A methionine juts from a helix of our target, a putative bacterial zinc-binding protein, next to an exposed strand edge. Against this surface lies an 85-residue minibinder.

Target sequence: MNVHSKSLPLIYSCSGCSSAAQMANYIAIQLDRRGDAEMSCIAGVGGNVKSLVRIAISGRPIIAIDGCSLQCVRSCLAKHYVTPTKHILGFVE

Starting binder: GNLPKVTSMRIFIYELRYKDGSYVRIPGLHEKFSDATEEYLLSDIEKYNFKDVESFKVVESKDISEEEKKEIIKKAKSGEEIKLN

Computed backbone of the complex, before any changes:
Amino acid sequence: MNVHSKSLPLIYSCSGCSSAAQMANYIAIQLDRRGDAEMSCIAGVGGNVKSLVRIAISGRPIIAIDGCSLQCVRSCLAKHYVTPTKHILGFVE
Amino acid sequence: GNLPKVTSMRIFIYELRYKDGSYVRIPGLHEKFSDATEEYLLSDIEKYNFKDVESFKVVESKDISEEEKKEIIKKAKSGEEIKLN
């Protein structure tokens, strides 16, 4: 039996320029810096970059943070049949 | 005419809502021509529980002066409620 330390959840954030997208990115960075998650690149998943897709489909828990109702992070993951274990939606009123 | 100083600062008040229905309000700053400023207001961010955030929204925003910026930073560090009036 291979005994490993637990893998951190992956975190993906919205890359948009709106204030809500910036907060999505900020939350992701803070969780990564604090050791609560490992941030990975949603642009690589959306662009089908093989090594980044491999990480996304690895079976690790995923926190996805979207900054608008278009939910681009969720859509990029869904393209590869990945459902986040937690989805945080932010928006500007 | 004089070229205006093109730096201006827009403050956003974010409401982070938790699963139990509670929330916190956090200021965030954007300088229109500088990326550096947001970390200053949120440097003590570890007191905020990001792990349990369920959703968030921008509840208020406006352009502010440098004097208003200093006052908001002071309030944020002391834990006082921040209102944009």

Every structure and binding effect here is computed rather than measured. Mutations are always in the binder, and each variant is built from and compared with the reference, the best design so far.

Problem: Binder V58 touches target S19, A20 and V92 and pairs its backbone with F91. Does V58→N make a better or a worse binder?

Solution: Neither; predicted binding stays comparable. Asparagine leaves target S19 and A20 but keeps V92 and the backbone bond, while binder Y14 picks up A20, perhaps compensating. The start remains the reference.

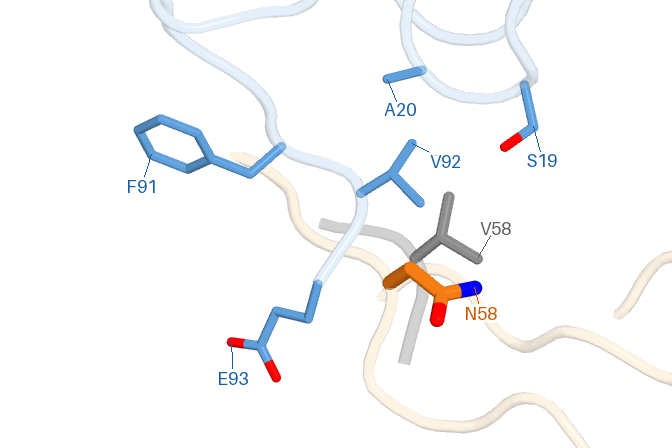
V58→N near target S19, A20, F91 and V92, with the old side chain gray, the new one orange and target residues blue. Throughout, dashed lines are the polar contacts of just the one model drawn; the description keeps to bonds found in a majority of the models.

Problem: Binder F56 nestles among target A20, M23, A24, I27, I65, I88, L89 and G90, with backbone bonds to L89 and F91; binder V59 grazes target E93. Assume F56→L + V59→I. Is binding predicted to drop?

Solution: Yes, steeply, and no reliable pose emerges. Leucine may underfill this hydrophobic pocket, though the mutations are not separated.

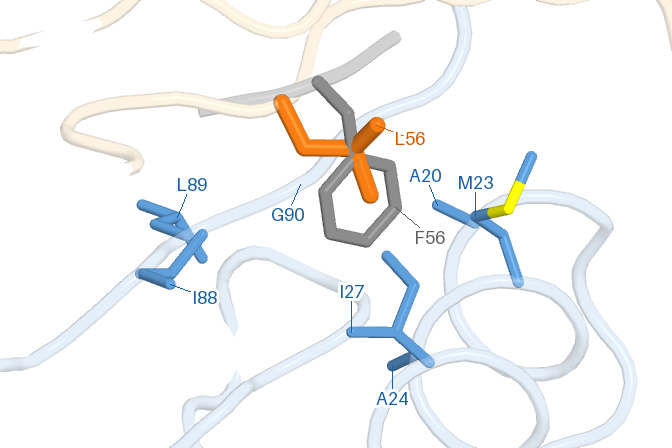
F56→L among target A20, M23, I27 and I88.

Problem: Binder F12 rests on target S19, and binder D52 skims target K86. What is the predicted effect of F12→W + D52→G?

Solution: Negative, strongly so. With no convincing placement to inspect, we can only suspect that tryptophan crowds its neighbours or glycine loosens the loop.

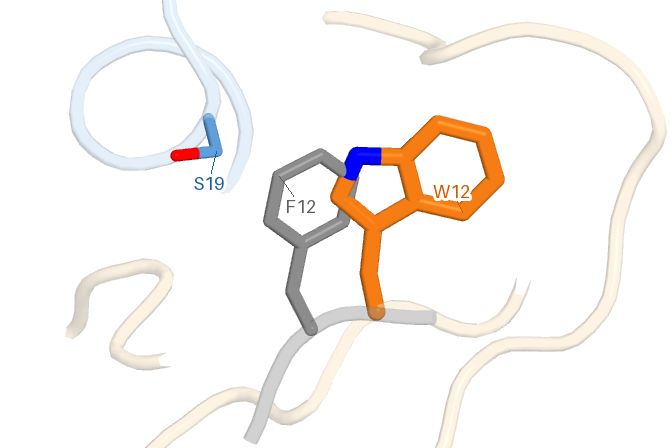
F12→W near target S19, with the variant laid onto the earlier pose.

Problem: Binder I45 touches target Q30, and binder F50 covers target I27, Q30 and L31. Is I45→Y + F50→L predicted to bind more strongly?

Solution: No, it appears comparable. Both new side chains meet target Y26 and Q30, which may offset the lost contact with I27 and L31. The reference stands.

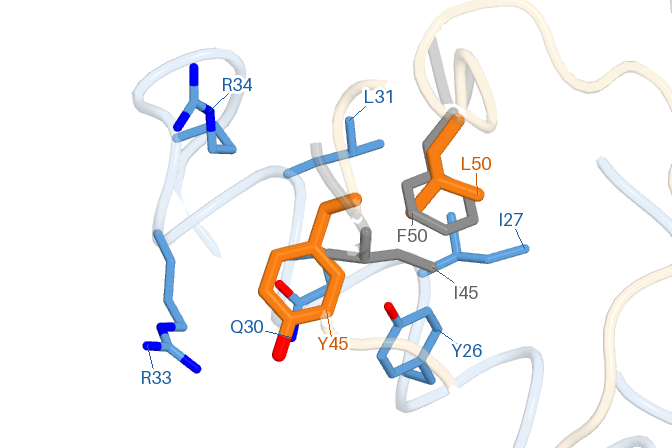
I45→Y + F50→L beside target Y26, I27, Q30 and L31.

Problem: Binder F56 fills the pocket between the target's helix and strands. Any predicted binding penalty from F56→N?

Solution: Yes, a large one, and the binder finds no dependable position. This mutation stands alone, so the loss belongs to it; a small polar amide presumably cannot replace a ring among hydrophobic walls.

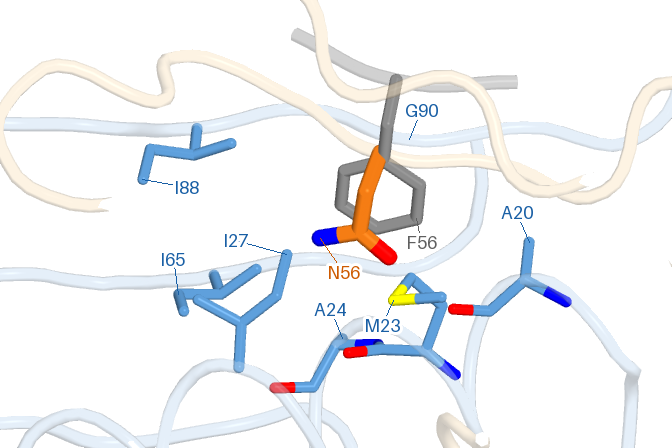
F56→N among target M23, I27, I65 and I88, overlaid on the earlier pose.

Problem: Binder Y48 only brushes target R34. How would predicted binding shift with Y48→R?

Solution: It would likely weaken greatly, with no trustworthy pose. So faint a contact does not explain this; repulsion between the arginines or a disturbed binder loop are possibilities.

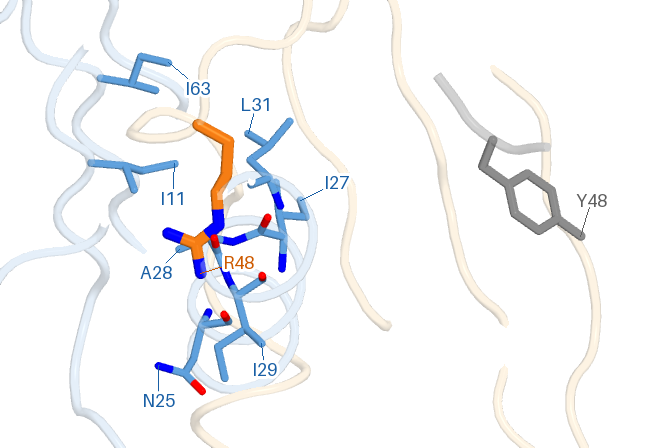
Y48→R, overlaid on the earlier pose, with target N25, I27, A28 and L31.

Problem: Binder V53 makes a backbone hydrogen bond to target K86, and binder F56 occupies the pocket. Does V53→Q + F56→T give a better or a worse binder?

Solution: A far worse one, by prediction, and its placement is uncertain. Threonine probably leaves the pocket largely empty, though glutamine may contribute.

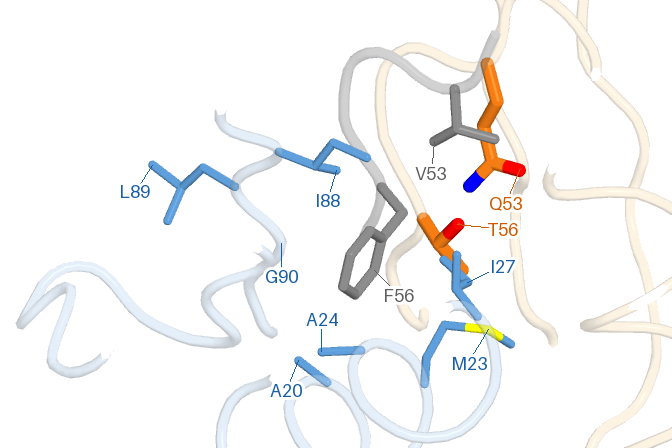
F56→T + V53→Q, overlaid on the earlier pose, with target M23, I27 and I88.

Problem: Binder Y14 touches target S19 and M23 and hydrogen-bonds to the S19 backbone. Assume Y14→L. Is binding predicted to drop?

Solution: No, it is predicted to rise. Leucine keeps only target M23; binder F12 moves onto M23 too, and binder E39 reaches target S19 and Q22. Hydrophobic cover for the methionine may outweigh the lost hydrogen bond. This becomes the reference.

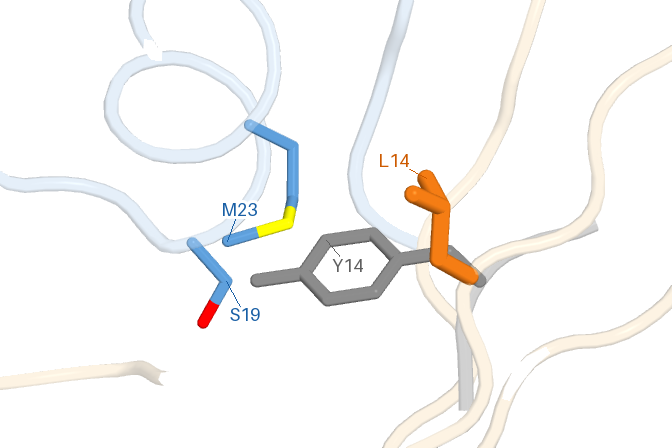
Y14→L beside target S19 and M23.

Problem: Binder E39 now lies against target S19 and Q22. Binder I45 touches target Y26 and Q30, with a backbone bond to R34. What is the predicted effect of E39→F + I45→P?

Solution: Positive. Phenylalanine keeps the same partners, while proline gives up target Y26 and retains the rest. Removing a charge from the interface or stiffening the loop could help, but we cannot tell which. Both mutations enter the reference.

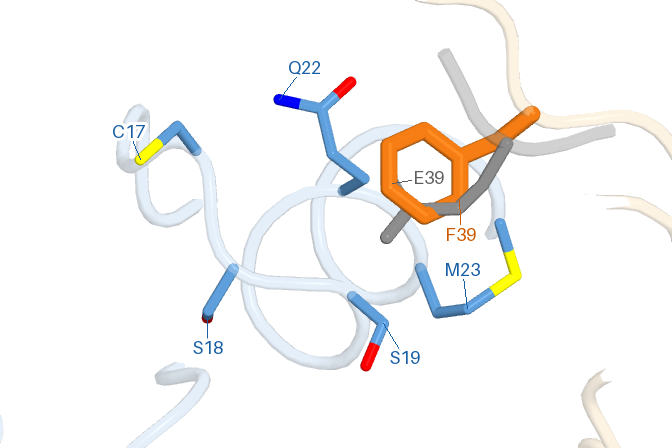
E39→F near target S18, S19, Q22 and M23.

Problem: Binder L14 touches target M23, and binder E60 hydrogen-bonds to target S19. Is L14→A + E60→A predicted to bind more strongly?

Solution: No, about equally. A14 still reaches target M23, A60 loses steady contact, and binder H30 takes over bonding to target S19. That substitution may cushion the loss. We keep the reference.

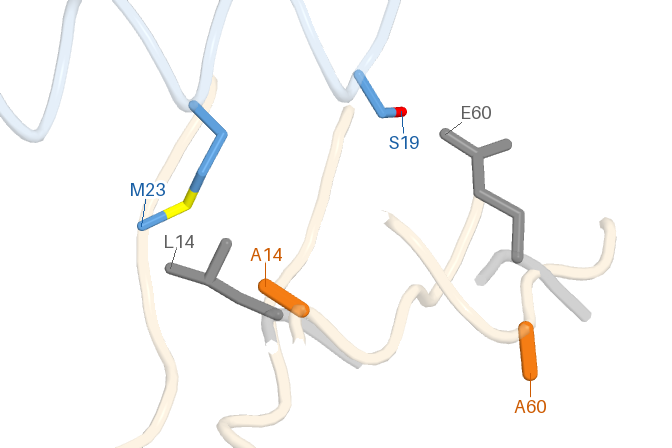
L14→A + E60→A near target S19 and M23.

Problem: Binder F56 sits in the pocket; binder V58 touches target S19, A20 and M23 and pairs with F91 and E93. Any predicted penalty from F56→L + V58→I?

Solution: Yes, a heavy one. Leucine reaches only target M23, I27 and I88 and loses the backbone bond to L89, while isoleucine keeps its strand pairing. An underfilled pocket is the likelier cause, though not isolated.

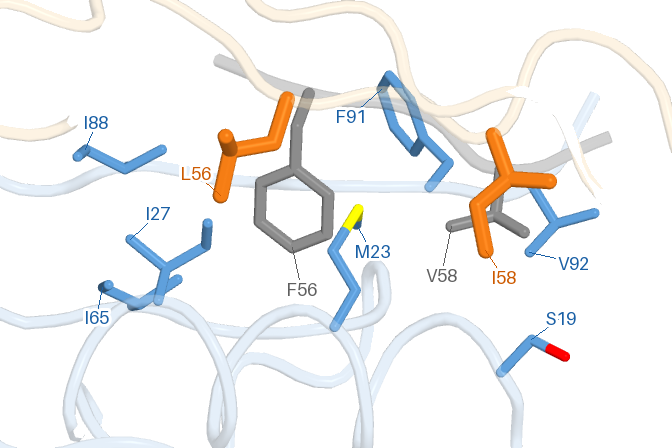
F56→L + V58→I with target M23, I27, I88 and F91.

Problem: Binder V53 holds target K86 through a backbone bond. How would predicted binding shift with V53→W?

Solution: It would likely weaken sharply. Tryptophan keeps that bond and gains target I27, I65 and I88, but binder F56 loses I27 and binder F50 loses target Y26 and Q30. The newcomer seems to crowd residues that already fit.

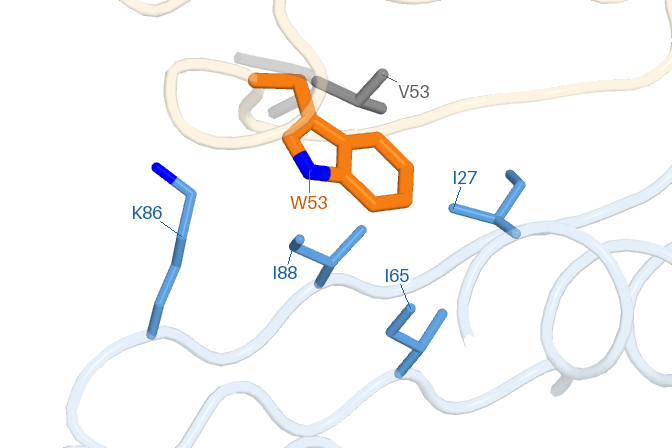
V53→W with target I27, I65, K86 and I88.

Problem: Binder E54 skims the target strand from K86 to L89, and binder F56 is buried nearby. Better or worse with E54→D + F56→K?

Solution: Much worse, as modelled, with no credible pose. Burying lysine's charge in a hydrophobic pocket is probably costly, although aspartate may share the blame.

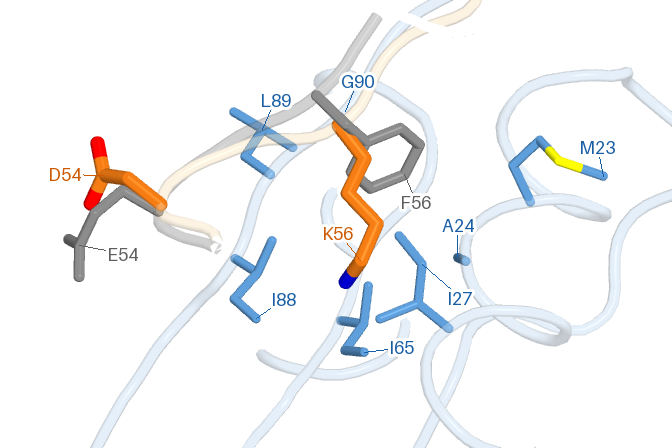
F56→K + E54→D, overlaid on the earlier pose, with target M23, I27, I65 and I88.

Problem: Binder A36 has no steady target contact, and binder L41 leans on target Y26. Assume A36→G + L41→S. Is binding predicted to drop?

Solution: No, it is predicted to rise. G36 still makes no steady contact and S41 hardly reaches target Y26, but binder Y40 replaces binder F39 on target S19 and Q22 and also meets M23. The smaller residues may let this strand settle differently. Both join the reference.

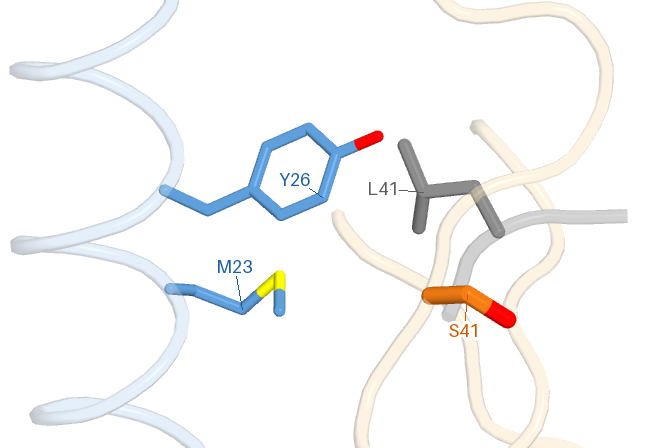
L41→S near target M23 and Y26.

Problem: Binder F56 still contacts the pocket from target A20 across to I88. What is the predicted effect of F56→I?

Solution: Strongly negative, with no well-defined pose. Hydrophobicity alone seems insufficient; a short, branched side chain probably cannot match the ring's reach and shape.

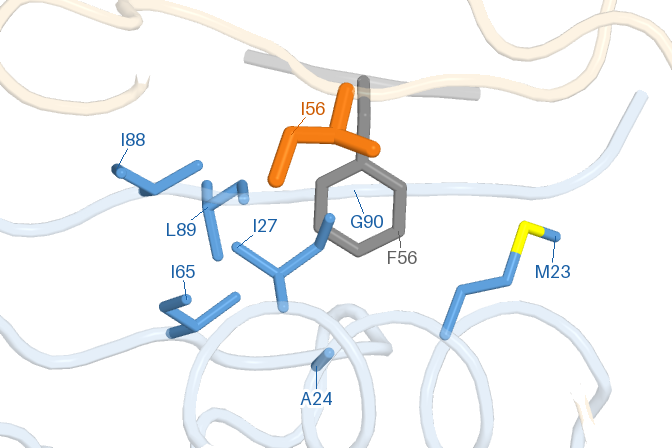
F56→I among target M23, I27, I65 and I88.

Problem: Binder F12 touches target M23, and binder E54 grazes target H87, I88 and L89. Is F12→M + E54→D predicted to bind more strongly?

Solution: No, it appears weaker. Both positions keep their partners, and binder E60 loses target V92. The contacts offer little explanation.

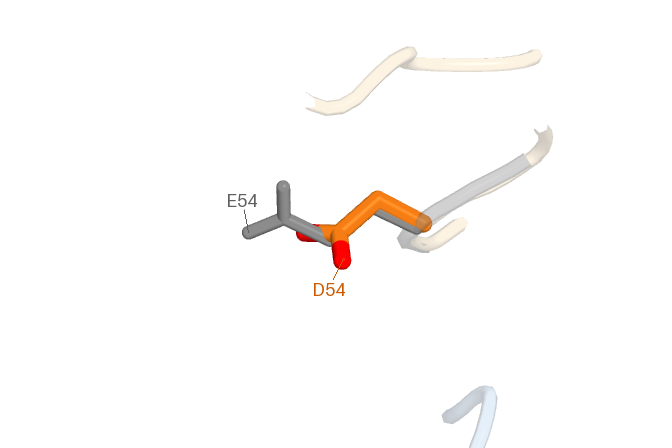
E54→D, with no target residue close enough to be drawn.

Problem: Binder D52 brushes target K86, and binder V59 rests on target E93. Any predicted penalty from D52→Y + V59→Y?

Solution: Yes. The tyrosines find no new partners, binder K57 loses target F91 and its salt bridge to E93, and binder E60 leaves target V92. Added bulk may unsettle this end of the paired strands.

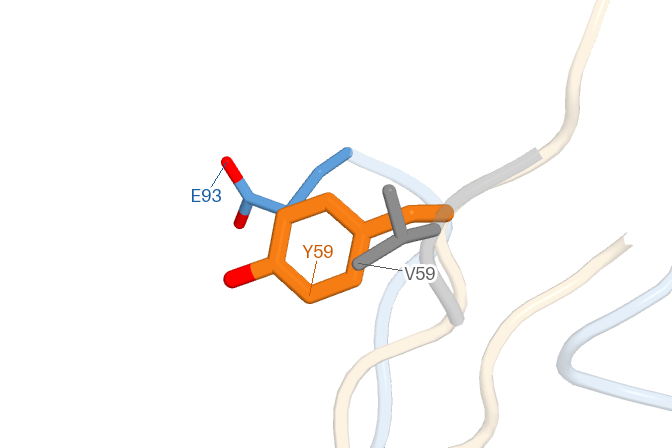
V59→Y beside target E93.

Problem: Binder F50 covers target I27, Q30, L31 and R34, and binder V58 touches target S19, A20 and M23. How would predicted binding shift with F50→T + V58→A?

Solution: It would likely weaken severely, with no convincing placement. Both mutations remove hydrophobic bulk. Position 58 tolerated asparagine earlier, which casts some suspicion on the threonine without settling the matter.

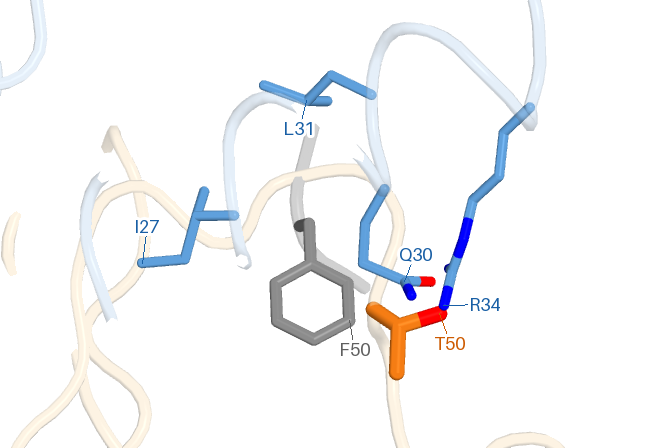
F50→T, overlaid on the earlier pose, with target I27, Q30, L31 and R34.

The best design carries Y14→L + A36→G + E39→F + L41→S + I45→P. It is predicted to bind far better than the start, with a confidently modelled interface.

Final binder: GNLPKVTSMRIFILELRYKDGSYVRIPGLHEKFSDGTEFYSLSDPEKYNFKDVESFKVVESKDISEEEKKEIIKKAKSGEEIKLN

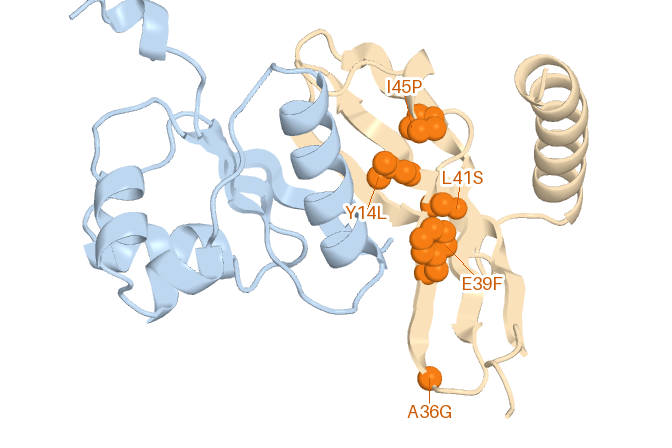
The final complex, target pale blue and binder pale orange, with side chains that differ from the start as orange spheres.

What does this target want? The predictions favor, above all, phenylalanine at binder position 56, filling the pocket lined by target M23, I27, I65 and I88. Every variant replacing it, whether with an aliphatic, polar or charged residue, fares far worse. Binder F56 and V58 also pair their backbones with the target's L89 to E93 edge, supported by the salt bridge from binder K57 to target E93.

Along the helix, the predictions favor hydrophobic cover for target M23 from binder F12, L14, Y40 and L42, with leucine preferred to tyrosine at 14. Binder position 50 seems to need a sizeable hydrophobic side chain near target I27 and Q30. Binder G36 with S41, and F39 with P45, are supported only as pairs. The predictions argue against tryptophan at binder position 53, arginine at 48, and tyrosines at 52 and 59 together: extra bulk can cost the contacts that neighbours already make.